# Side-chain preferences of an antibody Fv at an archaeal peptidase A2 domain

A tyrosine on a strand of the target, an archaeal peptidase A2 domain-containing protein, marked the site studied here. The starting antibody Fv approached its ring with all three heavy-chain CDR loops, and also reached nearby hydrophobic strand residues and acidic loops. All structures and binding outcomes came from a structure prediction model, and none was measured in an assay.

Target sequence: MSSFGIETMSESTTFDYIDNDPLVVVTLVNSVSNKKVNAYAYLDTGSDAVVVPRDLWLKLGLEMTHRSNVSAVGGIVTAWYTRINLEFLENKHRNIIAFYQDDGDVLIGRNILDKYSVTFDGRNSKLSIL

Starting Fv: VH: QVQLVQSGAEVKETGESLNISCKVSGNDDVVYPLSWVRQMPGNGLEWMGRIILYRGKPNYRPSFQGHVTISADKSTSTAYLQWRSLKASDTAMYYCARLYVTQNSKNQLTEYFDIWGQGTMVTVSS VL: EIVMTQSPLTLPVTPGAPASISCRSSQSLQKSERNNALDWYLQKPGQSPQLLIYLASKRASGVPDRFSGSGSGTDFTLKISRVEAEDVGVYYCMQSKKRYDFGQGTRLEIK

A model of the two together, with the target as the first chain:
């Protein structure tokens, strides 16, 4: 049997779901002020980009100075955004787009997720990230 | 400086409803989860559940699931612990506690309760 | 759920003497080669709990160096090198690997 494969795969980071969801902890950074917060973030393959809810947006001191029209289910909506830094799994992701949202989770979208190999094991409520 | 300020002591009868609160005040570092911890008279500490305020979705110890409701009001940075129908066995001290969370380079969490509320004593008589 | 078992449940100590409290978990608390998800809390009489030790061995801010934690896997120890009057209270271990479970507590008393 492939015990060699198991040991190789053990170099991946494996952890339990948090609150029954595929959450991780990330550090969000205002790149201008250097304010930082640690936040629980939902790994969301359905999101193209990072989303930051109002409470954390305000705590980080982020500005709502840029807007874009984006396509969503039900039509075009106006979205406010800025650029932040994000730290995740020893990696510093600089100058990434973060969208404002009044309510909801911090979302880690595909602009971050596609840099990793992510396994969602719902049967065992576990994440594995390479 | 962050403080957790809990609502005052309660004296209730069995079958009554109750809602107790925990407000984060002072510094606005509210991103960390708030937990409720029960201490029955003469007994130790028992984690009941937690809520991440900006998510509003509670996580319960299974033995408390369906027996209490944990909720939050993000606009006031307040978490709540609620009973629909109190039992005499609900007589206890209830603490809220902030879970400080960081991660290491392997996304392994370091978690500990760094700030505790003053406690809310709930007395339920039959 | 991880069962946390402390011993002794009551610990009378002569002032100035050392004290040792044991905590055993039903599952390994090791998260990495060097990190164990085990904390120690002290609840002084009439007060809320306060953190003493995290990650099995790291002292929280403001905690005197007479407190030390050790152990790994399933066996952990809190030591007080010289017990002082203000150390009276109930000591709890807690695991944070899989949600949170407290031990039943150890009441430290001055005899």
């Amino acid at each position: 049997m492939s015990s060699f494969g198991i040991e190789t795969m053990s170099e991946s980071t494996t952890f339990d779901y948090i609150d029954n969801d595929p959450l991780v902890v990330v550090t969000l950074v205002n790149s201008v002020s250097n304010k930082k917060v640690n936040a629980y973030a939902y790994l969301d393959t359905g999101s193209d980009a990072v989303v930051v809810p109002r409470d954390l947006w305000l705590k980080l001191g982020l500005e709502m100075t840029h807007r874009s029209n984006v396509s969503a289910v039900g039509g075009i909506v106006t979205a406010w955004y800025t650029r932040i830094n994000l730290e995740f799994l020893e990696n510093k992701h600089r100058n990434i787009i973060a969208f404002y949202q009044d309510d909801g989770d911090v979302l880690i979208g595909r602009n971050i997720l596609d840099k990793y190999s992510v396994t969602f094991d719902g049967r065992n409520s576990k994440l594995s990230i390479l | 400086q962050v403080q957790l300020v809990q609502s005052g002591a309660e004296v209730k009868e069995t079958g009554e409803s109750l809602n107790i609160s925990c407000k984060v005040s002072g510094n606005d570092d509210v991103v960390y989860p708030l937990s409720w911890v029960r201490q029955m008279p003469g007994n130790g500490l028992e984690w009941m559940g937690r809520i991440i305020l900006y998510r509003g979705k509670p996580n319960y110890r299974p033995s408390f699931q369906g027996h209490v409701t944990i909720s939050a009001d993000k606009s006031t940075s307040t978490a709540y612990l609620q009973w629909r129908s109190l039992k005499a066995s609900d007589t206890a001290m209830y603490y809220c506690a902030r879970l400080y969370v960081t991660q290491n380079s392997k996304n392994q969490l370091t978690e500990y309760f760094d700030i505790w509320g003053q406690g809310t004593m709930v007395t339920v008589s039959s | 759920e991880i069962v946390m078992t402390q011993s002794p449940l009551t610990l009378p100590v002569t002032p100035g003497a050392p004290a040792s409290i044991s905590c055993r978990s039903s599952q390994s608390l090791q998260k990495s080669e060097r990190n164990n998800a085990l904390d120690w809390y002290l609840q002084k009489p009439g007060q809320s709990p306060q953190l003493l030790i995290y990650l099995a061995s790291k002292r929280a801010s403001g905690v005197p160096d007479r407190f030390s934690g050790s152990g790994s896997g399933t066996d952990f120890t809190l030591k007080i090198s010289r017990v002082e009057a203000e150390d009276v209270g109930v000591y709890y271990c807690m695991q944070s690997k899989k949600r949170y479970d407290f031990g039943q507590g150890t009441r430290l008393e001055i005899k």

Residues were numbered sequentially along each chain, rather than by an antibody scheme. Binder residues carry the prefix HC (heavy chain) or LC (light chain), and those without a prefix belong to the target. Each mutant was built on the current lead, initially the starting Fv, and compared with it.

## The Glu90 loop and the aspartates facing CDR-H2

The first substitution was HC Asn104 to Ser, at a CDR-H3 position with no stable target contact. It was a probable improvement, and the mutant became the current lead. The serine hydrogen-bonded to Glu90, while HC Gln103 gained contact with Val24 and HC Gln108 with Thr14 and Phe15, although some neighbouring contacts were lost. A short hydroxyl side chain probably suited the carboxylate and let the loop settle against the strands.

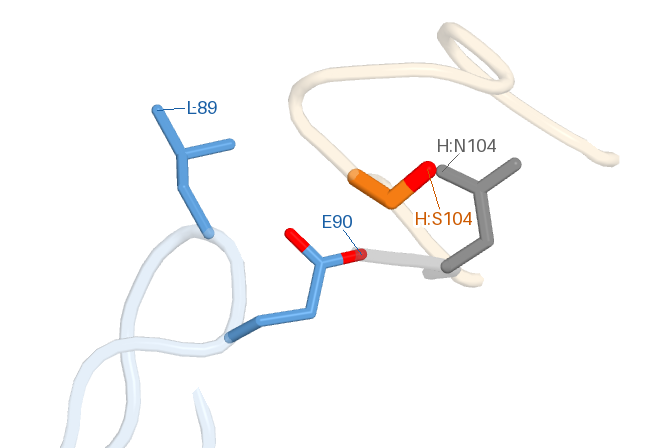
HC Asn104 to Ser near Leu89 and Glu90, with the old side chain in gray, the new one in orange and target residues in blue. In every panel, a dashed line is a polar contact in that particular model; the description keeps to bonds found in a majority of the models.

HC Arg55 to Lys altered a CDR-H2 residue that formed salt bridges with Asp21 and Asp105 and lay against Leu23. With lysine in place, predicted binding fell, and the lead was retained. Only the Asp105 bridge survived at this position, and new bridges from HC Asp29 to Lys59 and HC Lys74 to Asp55 did not compensate. The compact amine apparently could not span the aspartates as the broad guanidinium group had.

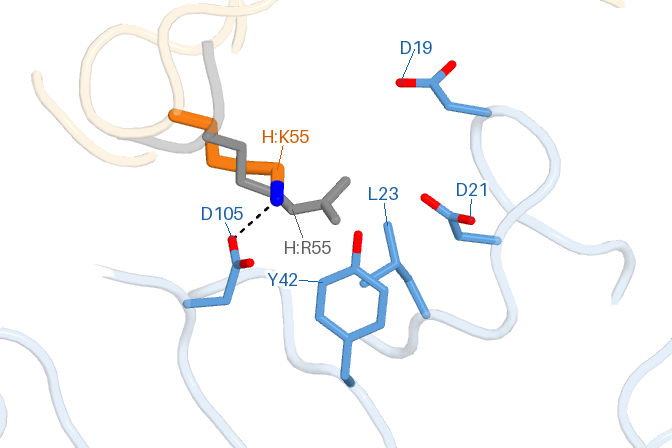
HC Arg55 to Lys among Asp21, Leu23 and Asp105.

HC Arg55 to Tyr placed an aromatic ring at the same aspartate-bridging position. For binding to the target, it was predicted to be strongly detrimental. The ring still touched Leu23, but the salt bridges vanished, as did the hydrogen bonds from HC Ser105 to Glu90. Hydrophobic contact seemed a poor replacement for positive charge in this acidic patch.

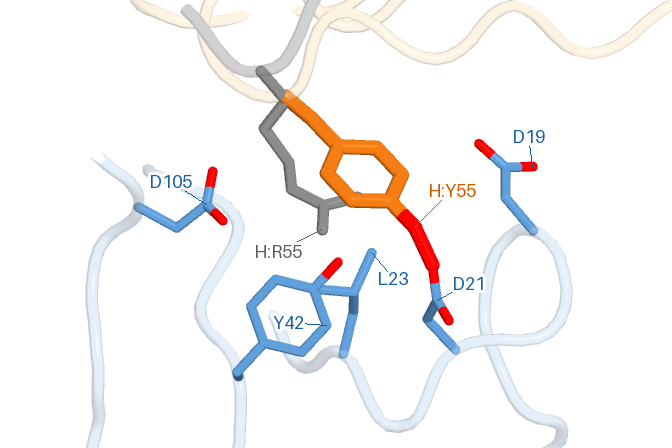
HC Arg55 to Tyr among Asp21, Leu23 and Asp105.

## The tip of CDR-H3

HC Ser104 to Glu replaced the hydroxyl bonded to Glu90. The result was a probable impairment. The glutamate found no lasting partner, and HC Gln103 lost its hold on Val24 and Val25, despite new contacts further along the loop. Repulsion from Glu90 may have displaced this segment.

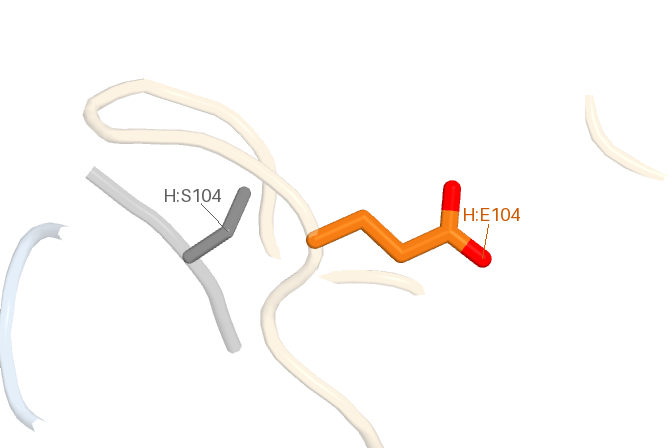
HC Ser104 to Glu, with the old binder laid onto the new pose and no target residue close enough to be drawn.

The next mutant combined HC Ser105 to Arg with LC Ser32 to Asp. The heavy-chain serine had hydrogen-bonded to Glu90, whereas the light-chain serine, in CDR-L1, had no regular partner. With both substitutions in place, predicted binding rose, and this mutant became the current lead.

The arginine lay against Glu11 and Leu89 and donated hydrogen bonds to the backbones of Ser12 and Ile129, while its own backbone bonded to Ser12 and Glu90. LC Asp32 and HC Gln108 also bonded to Ser12, and HC Ser104 lost its bond to Glu90. The network around Ser12 plausibly explained the gain, but this mutant could not apportion it between the substitutions.

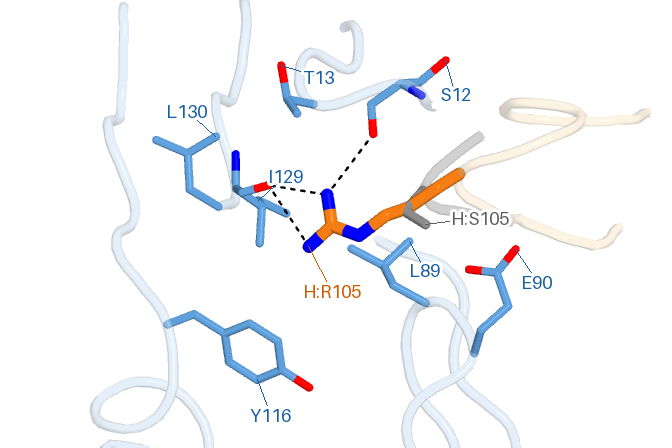
HC Ser105 to Arg near Ser12, Leu89, Glu90 and Ile129.

HC Ser104 to Tyr was paired with HC Leu109 to Met. The serine by then only grazed Phe15, Leu89 and Glu90, and the leucine rested on Ile18. For binding, the pair was predicted to be severely detrimental. The pose shifted, leaving the tyrosine brushing Glu90 and the methionine against Phe15 and Val25, while HC Gln103 lost Phe15 and Val24. Crowding by the tyrosine was one possible cause, though neither substitution was tested alone.

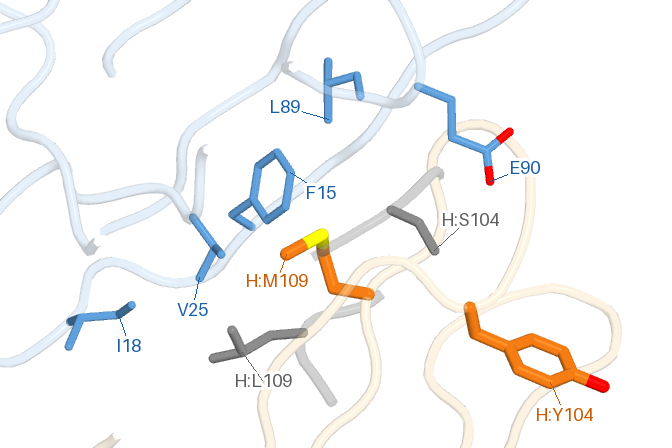
HC Ser104 to Tyr and HC Leu109 to Met near Phe15, Ile18, Val25 and Glu90.

## CDR-H1 beside Asn38 and Lys35

HC Tyr32 to Asn exchanged a ring that touched and hydrogen-bonded to Asn38. Its probable effect was negligible, and the lead was unchanged. The asparagine made no stable contact, and HC Val101 lost its interactions with Val25 and Asn38. These contacts apparently contributed little.

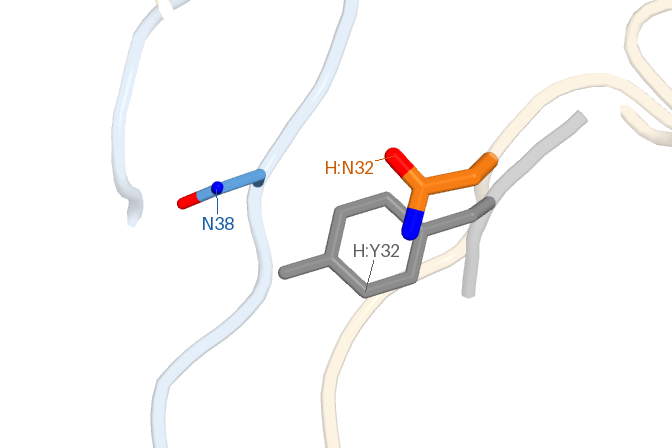
HC Tyr32 to Asn beside Asn38.

HC Asp28 to Ile replaced a residue that formed a salt bridge with Lys35. With isoleucine in place, predicted binding stayed level, and the aspartate was kept. The bridge gave way to a hydrogen bond from the isoleucine backbone to Lys59, suggesting that this position did not depend on charge.

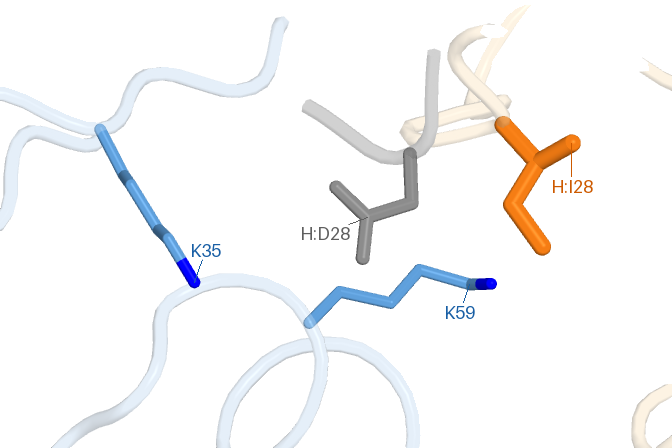
HC Asp28 to Ile near Lys35 and Lys59.

## The Ser12 loop, Ile18 and Asp19

HC Arg105 to Ala shortened the side chain that reached Glu11, Ser12, Leu89 and Ile129. For binding, it was predicted to be strongly detrimental. Alanine preserved backbone bonds to Ser12 and Glu90, but the side-chain contacts disappeared, along with the bond from LC Asp32 to Ser12. The arginine side chain therefore appeared important in itself, and may also have steadied the light-chain contact.

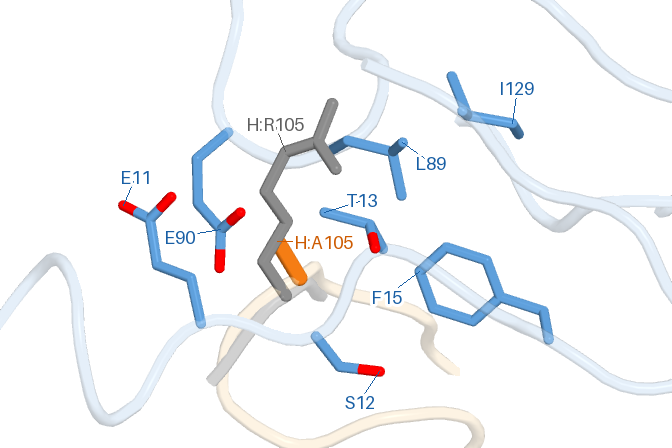
HC Arg105 to Ala near Glu11, Ser12, Leu89, Glu90 and Ile129.

HC Leu109 to Tyr enlarged the residue resting on Ile18. This was a probable impairment. The tyrosine still met Ile18, but hydrogen bonds from HC Val101 to Asn38 and HC Gln108 to Ser12 were lost. The ring may have fitted less well than the branched leucine and disturbed the loop.

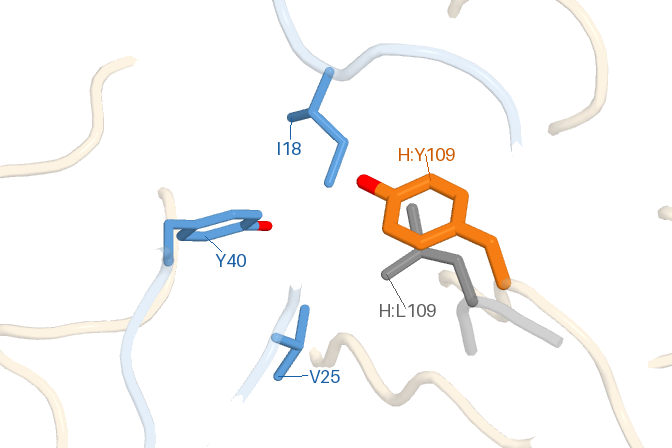
HC Leu109 to Tyr near Ile18, Val25 and Tyr40.

HC Arg50 to Lys changed the CDR-H2 salt-bridge partner of Asp19. With lysine in place, predicted binding held about level, and the substitution was not adopted. The bridge persisted, so either cation seemed adequate. HC Arg55 exchanged Asp21 and Leu23 for a hydrogen bond to Tyr42 without evident cost, suggesting some freedom in its choice of partners.

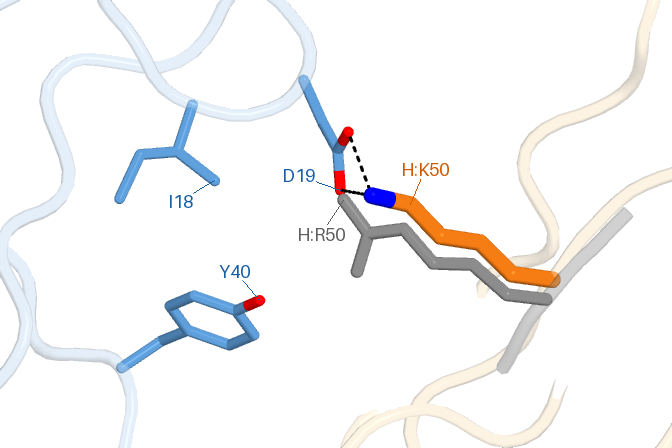
HC Arg50 to Lys near Ile18, Asp19 and Tyr40.

HC Arg105 to Pro altered both the side chain and the backbone that engaged Ser12 and its surroundings. It was predicted to be highly detrimental to binding. Proline made only marginal contact with Glu90, and both HC Gln108 and LC Asp32 released Ser12. Lacking a backbone NH as well as the arginine's reach, it probably could not support the network.

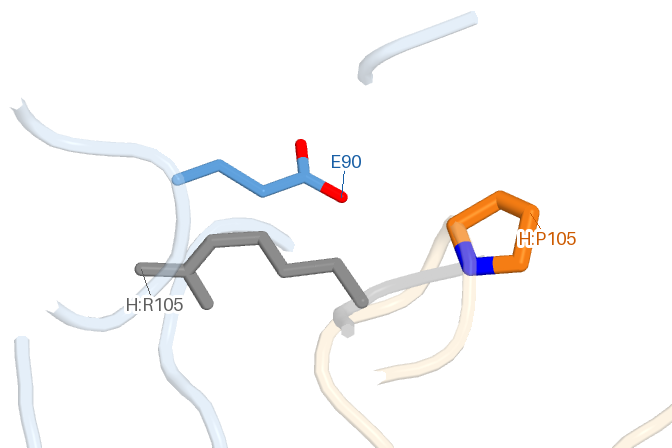
HC Arg105 to Pro beside Glu90, with the old binder laid onto the new pose.

HC Arg105 to Tyr was combined with HC Gln108 to Met. Both original residues bonded to Ser12, and the glutamine also touched Phe15 and bonded to the Thr14 backbone. The probable result was a large impairment. The tyrosine engaged only Glu90, the methionine had no stable partner, and LC Asp32 again lost Ser12. Loss of the polar network was the likely cause, although the share due to each substitution remained unknown.

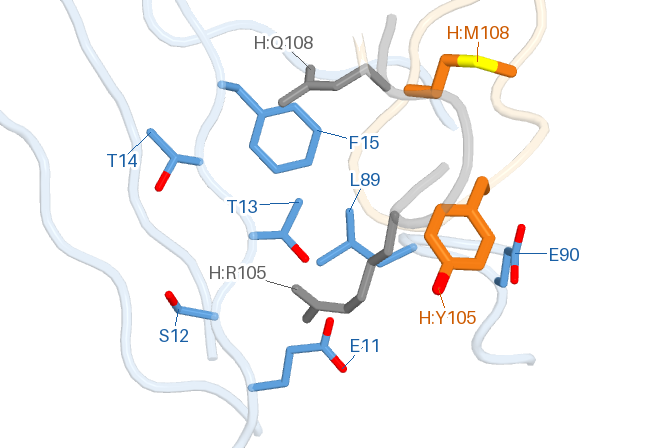
HC Arg105 to Tyr and HC Gln108 to Met near Ser12, Thr14, Phe15 and Glu90.

## Tyr40 and the adjoining acidic patch

HC Pro33 to Asp changed a CDR-H1 residue lying against Tyr40. With aspartate in place, predicted binding rose, and the mutant became the current lead. The aspartate kept that contact and added a hydrogen bond to Tyr40, probably by accepting from the phenolic hydroxyl, which proline could not do. This apparently outweighed the loss of bonds from HC Tyr32 to Asn38 and HC Asn59 to Asp19.

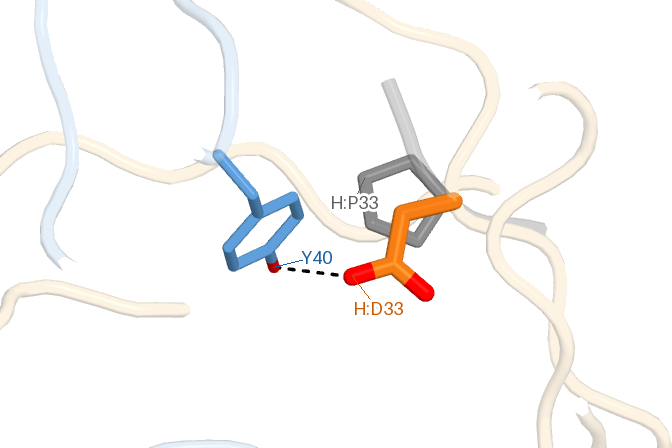
HC Pro33 to Asp beside Tyr40.

HC Arg55 to Glu reversed the charge that bridged Asp21 and Asp105. For binding, it was predicted to be severely detrimental. The model could not place the mutant reliably, so no contacts could be assigned. Repulsion among the carboxylates was the likely reason, consistent with the lysine and tyrosine results.

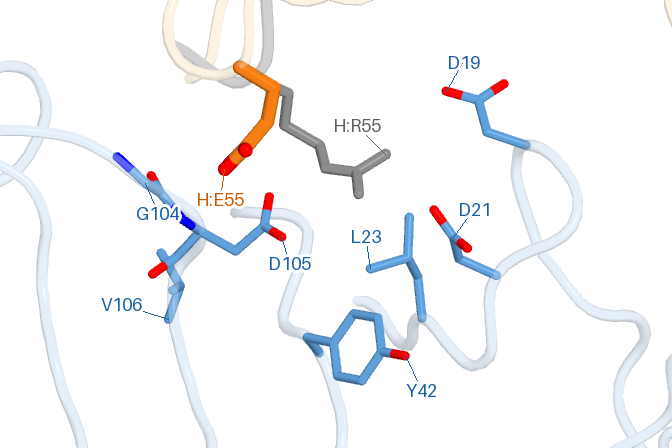
HC Arg55 to Glu near Asp19, Asp21 and Asp105, with the mutant laid onto the earlier design's pose.

HC Tyr32 to Trp enlarged a residue that no longer touched the target consistently. It probably made little difference to binding and was not carried forward. The tryptophan lay against Asn38, Ala39 and Tyr40 and bonded to the Asn38 backbone. These added contacts did not account for the flat outcome, which, like the asparagine result, suggested a tolerant position.

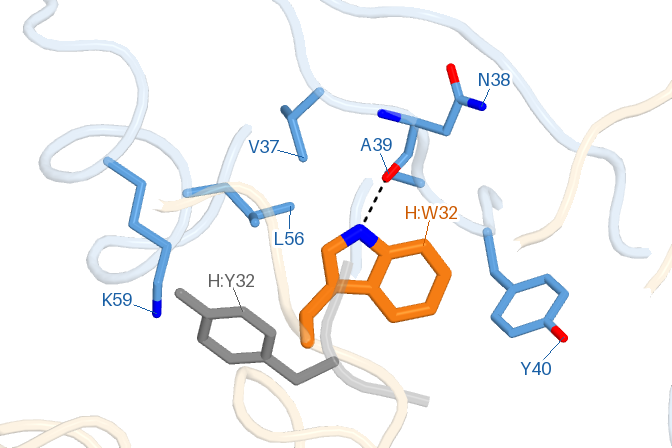
HC Tyr32 to Trp near Asn38, Ala39 and Tyr40.

## The interface as a whole

The best design carried HC Pro33 to Asp, HC Asn104 to Ser, HC Ser105 to Arg and LC Ser32 to Asp. It was predicted to bind far better than the starting Fv, with a confidently modelled interface.

Final Fv: VH: QVQLVQSGAEVKETGESLNISCKVSGNDDVVYDLSWVRQMPGNGLEWMGRIILYRGKPNYRPSFQGHVTISADKSTSTAYLQWRSLKASDTAMYYCARLYVTQSRKNQLTEYFDIWGQGTMVTVSS VL: EIVMTQSPLTLPVTPGAPASISCRSSQSLQKDERNNALDWYLQKPGQSPQLLIYLASKRASGVPDRFSGSGSGTDFTLKISRVEAEDVGVYYCMQSKKRYDFGQGTRLEIK

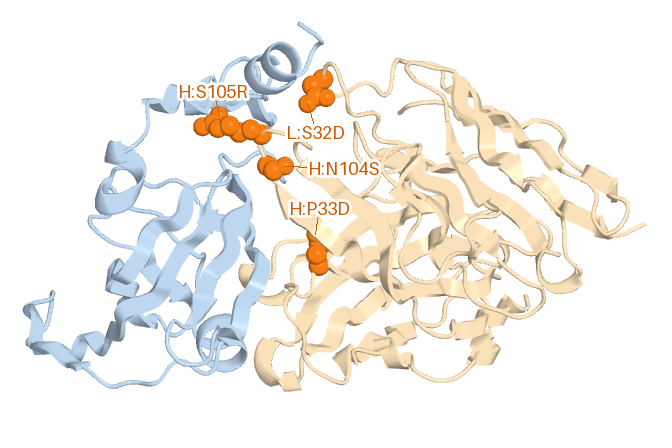
The final complex, with the target in pale blue, the binder in pale orange and side chains that differ from the start as orange spheres.

The predictions favored arginine at two anchors: HC position 55, facing Asp21 and Asp105, and HC position 105, reaching the backbones of Ser12 and Ile129. Around Tyr40 they favored a hydrogen-bond acceptor, HC Asp33, alongside the unvaried HC Ile52, HC Tyr54 and HC Val101. In CDR-H3, they preferred the small HC Ser104 and the aliphatic HC Leu109, with HC Gln103 lying against Phe15, Val24 and Val25. HC Gln108 and LC Asp32 supplied further polar partners for Ser12, though neither was varied alone.

Either arginine or lysine served opposite Asp19, and HC positions 28 and 32 tolerated the replacements tried. The predictions disfavored every tested replacement of the two anchoring arginines, negative charge at HC positions 55 and 104, and tyrosine at HC position 109 or, less certainly, 104.